Designing a minibinder against a TM2 domain-containing protein

The target is a TM2 domain-containing protein from Corynebacterium.

Target sequence: MTNPYSNQQQQVDPAVLQRAQMQYDDRKKNQTVMWLLWLFLGYIGAHRYYLGNTGYAIGMTLTLGGLGMWALIDAFLINKAYARKNDEIRHRVFAENGVANM

Starting binder: SALADATINYIRAVTDATIASGSAFALREQIATFEELQQVLANALAEDDNTEEERRDIERMLDELARNLGRLQDALAEVLANQ

All structures and binding changes described here are computed predictions, not measurements.

The first trial changes binder Ala32, which has no steady target contact, to Ser, and Ala44, which rests on target Leu77, to Asp. What does this do to predicted binding? It impairs it greatly, and the binder cannot be placed reliably. A charge beside nonpolar Leu77 may be costly. The starting design remains the template, the best so far, on which each trial builds.

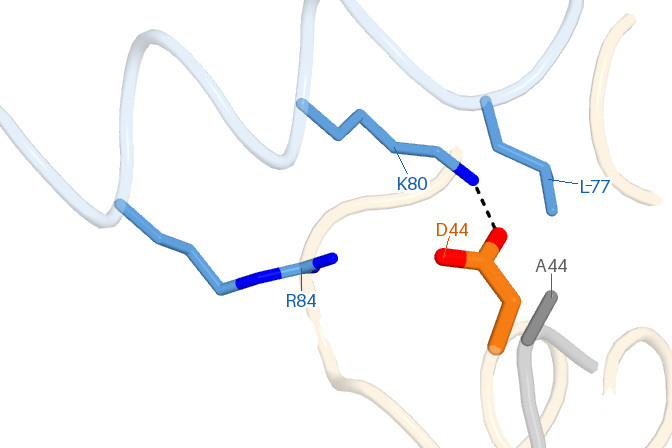
Ala44 to Asp near target Leu77, Lys80 and Arg84, with the old side chain gray, the new one orange and target residues blue. Dashes in these pictures mark polar contacts in a single prediction; the text goes by what most predictions agree on, which may be fewer bonds.

With Thr15 to Val and Gly70 to Glu, both outside the binder's contact surface, would the modelled grip be firmer? Yes, much firmer, and both edits enter the template. Neither new residue touches the target steadily, but packing shifts: binder Ala4 meets target Phe76 and binder Ile11 meets target Met69, while some other contacts lapse. Replacing a flexible glycine may steady the third helix, though the edits are not tested separately.

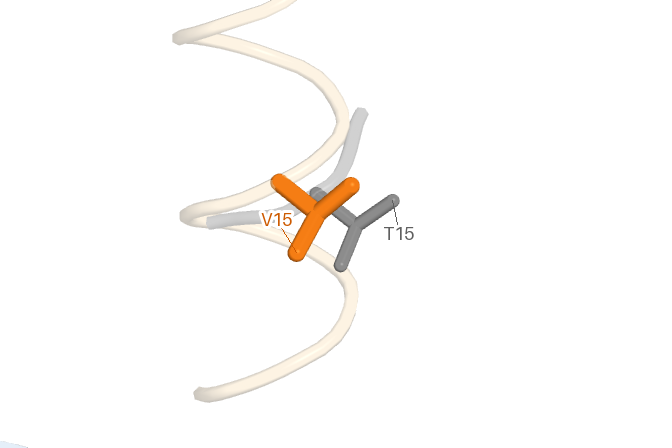
Thr15 to Val, with no target residue close enough to draw.

Can binder Glu29, which has no steady target partner, become Arg, and Phe34, which lies against target Met69, become Ile without a predicted loss? Yes, binding should improve, and both edits are carried forward. Ile34 still meets Met69 and Arg29 stays free of the target, so the contacts do not explain the gain.

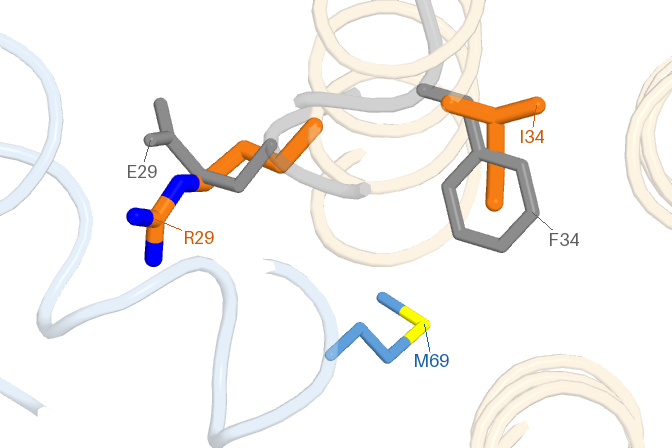
Phe34 to Ile and Glu29 to Arg, with target Met69.

Binder Ile34 and Leu41 touch target Met69 and Ile73, respectively. Do Ile34 to Lys and Leu41 to Ala cost anything? Yes, predicted binding falls sharply, and the template stands. No dependable bound arrangement emerges. Adding charge and removing bulk could each spoil the fit to this hydrophobic patch.

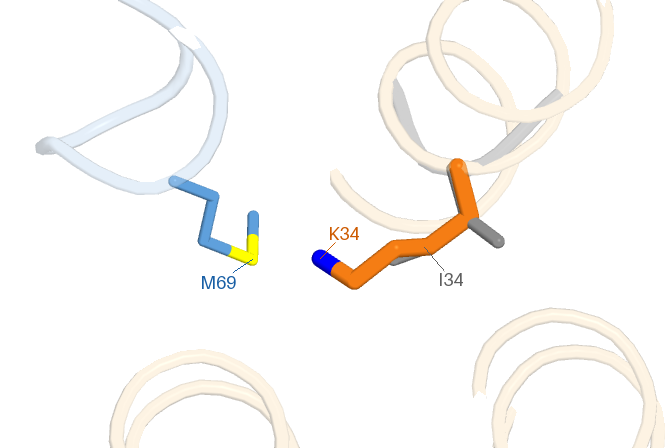
Ile34 to Lys, laid onto the earlier design's pose, beside target Met69.

Binder Asp49 touches target Lys80 and forms a salt bridge with target Arg84, while binder Glu54 pairs with Lys80. Do Asp49 to Lys and Glu54 to Ala tighten or loosen the modelled complex? They loosen it and are dropped. Lys49 only grazes Lys80 and Ala54 loses contact, although binder Glu47 now pairs with that lysine. This positive patch probably prefers acidic partners.

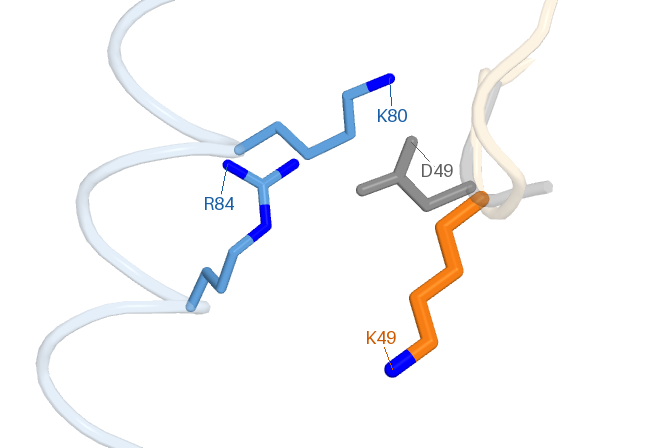
Asp49 to Lys, with target Lys80 and Arg84.

Binder Glu36 leans on target Trp70, and binder Leu37 on target Met69, Trp70 and Ile73. Do Glu36 to Tyr and Leu37 to Met affect binding? They seem to: predicted binding weakens greatly, so neither is kept. Tyr36 retains Trp70, but Met37 loses it, and binder Ala44 leaves target Leu77. Leucine's branched shape may fit here especially well.

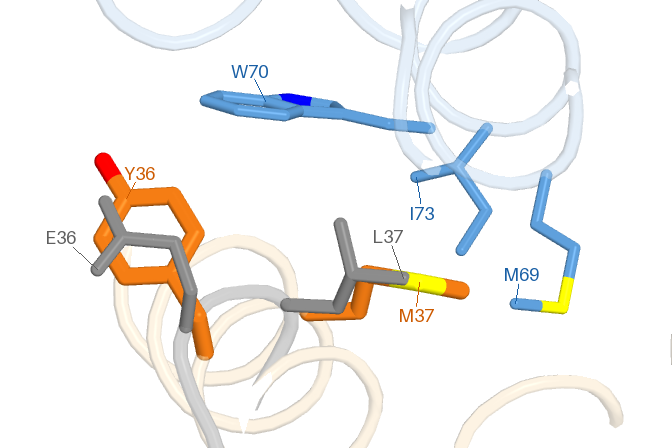
Leu37 to Met and Glu36 to Tyr, with target Met69, Trp70 and Ile73.

What do Arg12 to Lys and Asn43 to Asp, at binder positions with no lasting target contact, do to predicted binding? They leave it about the same, and the template is unchanged. The new side chains also stay off the target, which probably explains the tolerance.

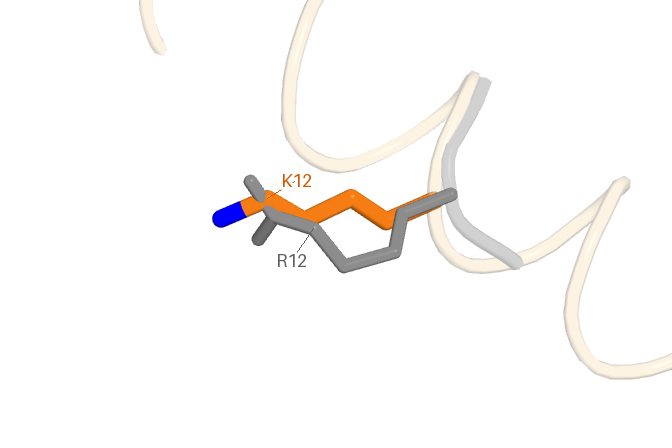
Arg12 to Lys, with no target residue near enough to show.

Binder Leu37 spans target Met69, Trp70 and Ile73, and binder Glu54 pairs with target Lys80. Would Leu37 to Pro and Glu54 to Ala give a firmer predicted hold? No, a far weaker one, and both are discarded. Pro37 keeps only Trp70, and Ala54 merely brushes target Phe76. Despite new contacts elsewhere, lost packing, the missing acid and proline's tendency to break helices may all contribute.

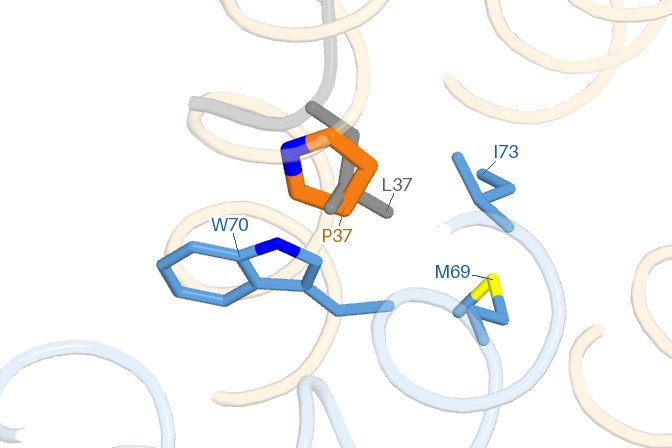
Leu37 to Pro, with target Met69, Trp70 and Ile73.

Binder Asn50 hydrogen-bonds to target Lys80, and binder Asp57 touches target Phe76. Can we make Asn50 to Tyr and Asp57 to Phe without losing binding? No, binding is expected to drop, so the template stays. Tyr50 lies against target Leu77 and Lys80, and Phe57 against target Ile73 and Phe76. The added packing apparently cannot repay the lost hydrogen bond and the contacts lost by binder Ala4, Ile34 and Ala44.

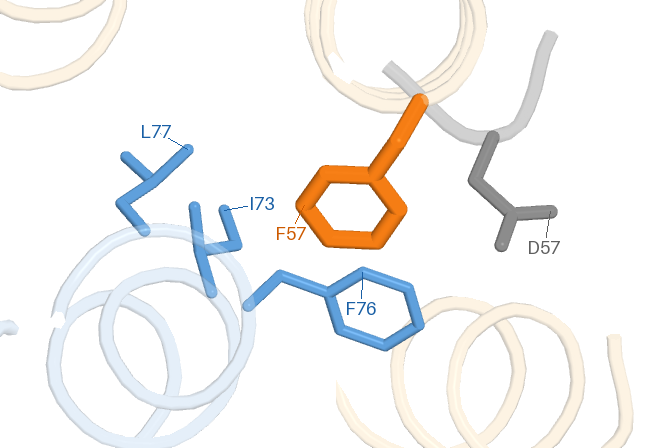
Asp57 to Phe, with target Ile73, Phe76 and Leu77.

Binder Ala44 meets target Leu77, and binder Met61 meets target Phe76. Is there a price for Ala44 to Trp and Met61 to Tyr? Yes, a large loss of predicted binding, and neither is retained. Tyr61 keeps Phe76, while Trp44 extends beyond Leu77 to target Lys80 and Arg84. Binder Ile34 leaves target Met69, suggesting that the extra bulk shifts the binder.

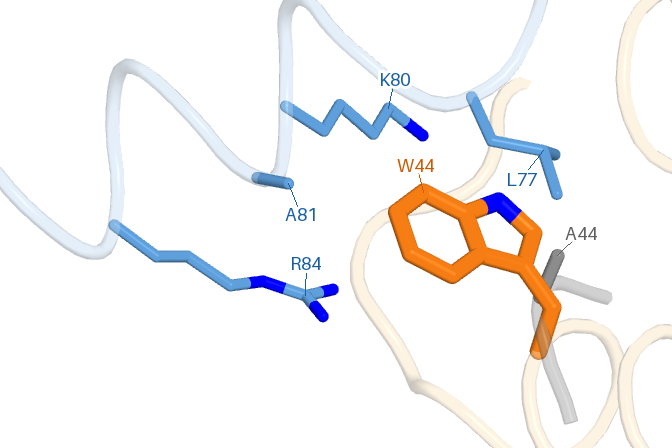
Ala44 to Trp, with target Leu77, Lys80, Ala81 and Arg84.

Binder Leu41 and Ala44 sit against target Ile73 and Leu77, respectively. Do Leu41 to Met and Ala44 to Leu tighten or loosen the computed complex? They loosen it greatly and are set aside. The binder's placement becomes uncertain. Both new residues are hydrophobic, so size and shape are the likelier problem.

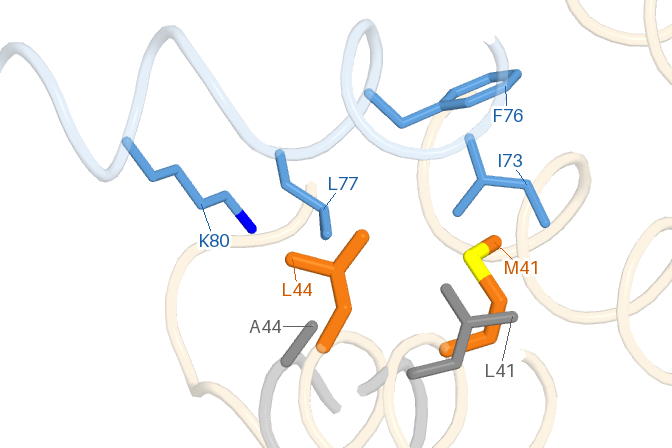
Ala44 to Leu and Leu41 to Met, with target Ile73, Phe76, Leu77 and Lys80.

Binder Val40 touches target Tyr56 and Trp70, while binder Asp49 engages target Lys80 and Arg84. Do Val40 to Ala and Asp49 to Ile make a difference? Apparently so: modelled binding weakens, and the template holds. Ala40 reaches only Tyr56, and Ile49 touches Lys80 but cannot form the salt bridge to Arg84. Either loss could be responsible.

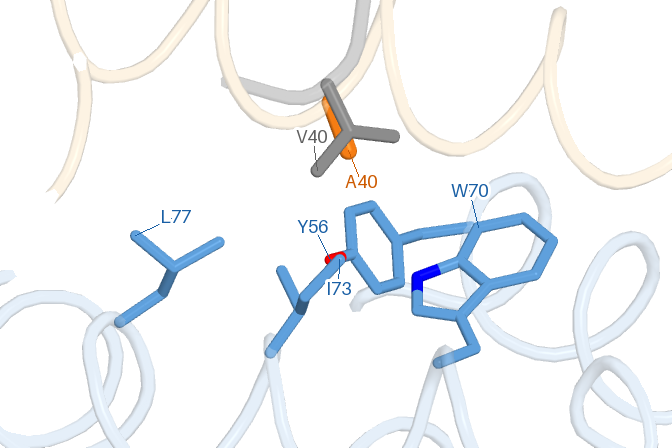
Val40 to Ala, with target Tyr56, Trp70, Ile73 and Leu77.

Target Lys80 has a hydrogen bond with binder Asn50 and a salt bridge with binder Glu54. How do Asn50 to Glu and Glu54 to Ala change predicted binding? They impair it and are not adopted. Ala54 loses contact, yet binder Glu50, Glu47 and Asp49 all pair with Lys80. The placement of the acids may matter more than simply having salt bridges.

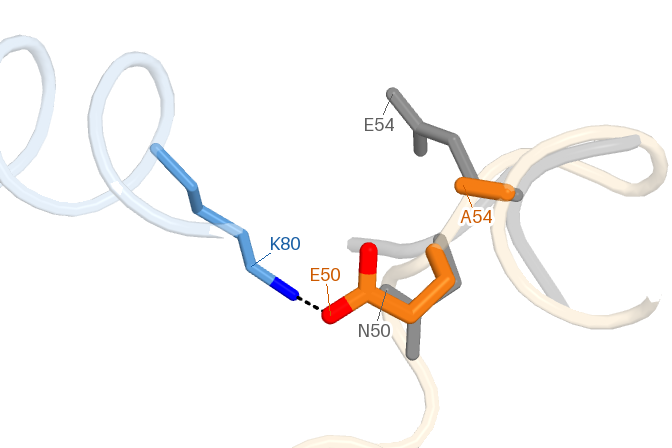
Asn50 to Glu and Glu54 to Ala, with target Lys80.

Binder Val40 rests on target Tyr56 and Trp70, and binder Ala44 on target Leu77. With Val40 to Ile and Ala44 to Trp, would the modelled binder hold on more firmly? No, less firmly, so the template remains. Ile40 keeps valine's partners and Trp44 adds target Phe76, while binder Asp49 switches its salt bridge from target Arg84 to Lys80. Crowding at position 44 is again plausible.

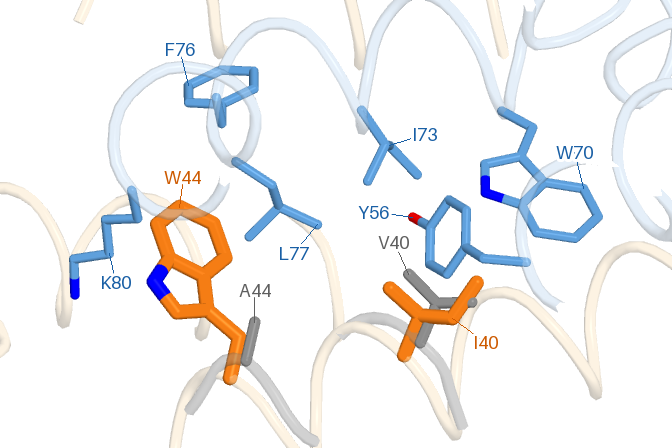
Val40 to Ile and Ala44 to Trp, with target Tyr56, Trp70, Phe76 and Leu77 among the residues drawn.

Binder Leu37 covers target Met69, Trp70 and Ile73, and binder Asp49 meets target Lys80 and Arg84. Can Leu37 to Ala and Asp49 to Leu be made without penalty? No, predicted binding drops steeply, and both are rejected. Ala37 reaches only Met69, and Leu49 makes a backbone hydrogen bond to Lys80 but no salt bridge. Both hydrophobic packing and charge pairing probably suffer.

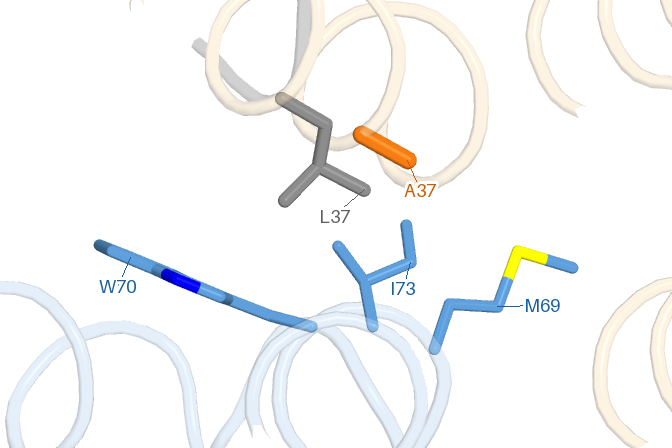
Leu37 to Ala, with target Met69, Trp70 and Ile73.

Binder Leu3 touches target Phe76, while binder Leu37 sits among target Met69, Trp70 and Ile73. Do Leu3 to Glu and Leu37 to His cost any binding? Yes, the predicted loss is large, and the template is kept. No reliable complex emerges, perhaps because polar side chains suit these nonpolar surfaces poorly.

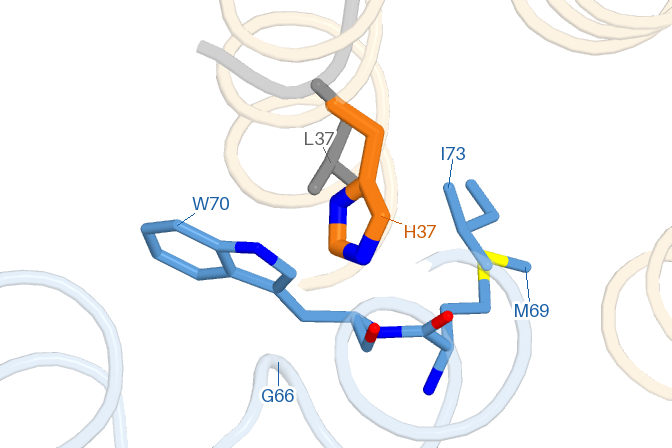
Leu37 to His, with target Gly66, Met69, Trp70 and Ile73.

Binder Tyr10 hydrogen-bonds to the backbone of target Leu67 and lies against that residue, Gly68, Met69 and Leu72. Binder Glu36 touches target Trp70. Do Tyr10 to Gln and Glu36 to Gln tighten or loosen the modelled complex? They tighten it, and both join the template. Gln10 keeps the hydrogen bond and all the packing except that against Leu67, and Gln36 stays on Trp70. Binder Thr7 regains target Ile73, and binder Glu54 and Ile58 meet target Phe76 as binder Ala4 leaves it. A slimmer residue at 10 or a neutral one at 36 may let the helices settle better.

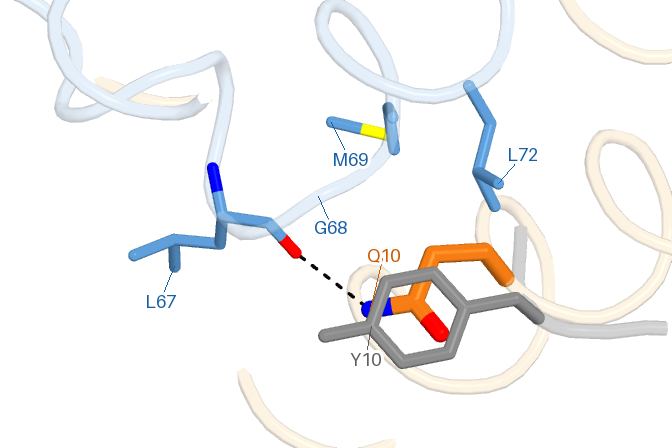
Tyr10 to Gln, with target Leu67, Gly68, Met69 and Leu72.

The best design overall carries Tyr10 to Gln, Thr15 to Val, Glu29 to Arg, Phe34 to Ile, Glu36 to Gln and Gly70 to Glu. It is predicted to bind far better than the start, with a confidently modelled interface.

Final binder: SALADATINQIRAVVDATIASGSAFALRRQIATIEQLQQVLANALAEDDNTEEERRDIERMLDELARNLERLQDALAEVLANQ

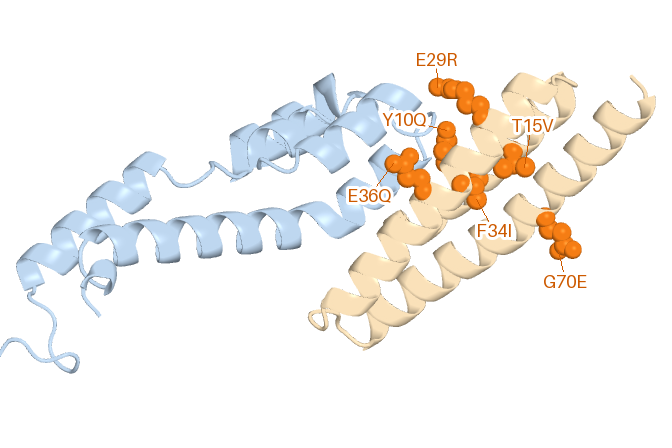
The final complex, with the target pale blue, the binder pale orange and side chains that differ from the start as orange spheres.

Because every edit comes paired with another, preferences at single positions are inferences. The predictions favor a closely fitted aliphatic face on the binder's second helix: Ile34, Leu37, Val40, Leu41 and a small Ala44, together covering target Tyr56, Met69, Trp70, Ile73 and Leu77. Binder Ile11 and Val14 add nonpolar cover for target Met69, as binder Leu3, Ile58 and Met61 do for target Phe76.

Around this core, the predictions favor polar binder residues: Gln10 hydrogen-bonding to the backbone of target Leu67, Gln36 beside target Trp70, and Asn50 with the acidic Asp49 and Glu54 facing target Lys80 and Arg84. Binder Val15, Arg29 and Glu70 are worth keeping despite lying outside the interface. The predictions argue against replacing binder Leu37, enlarging Ala44, putting charge or proline into the hydrophobic face, or trading the polar partners of target Lys80 and Arg84 for nonpolar ones.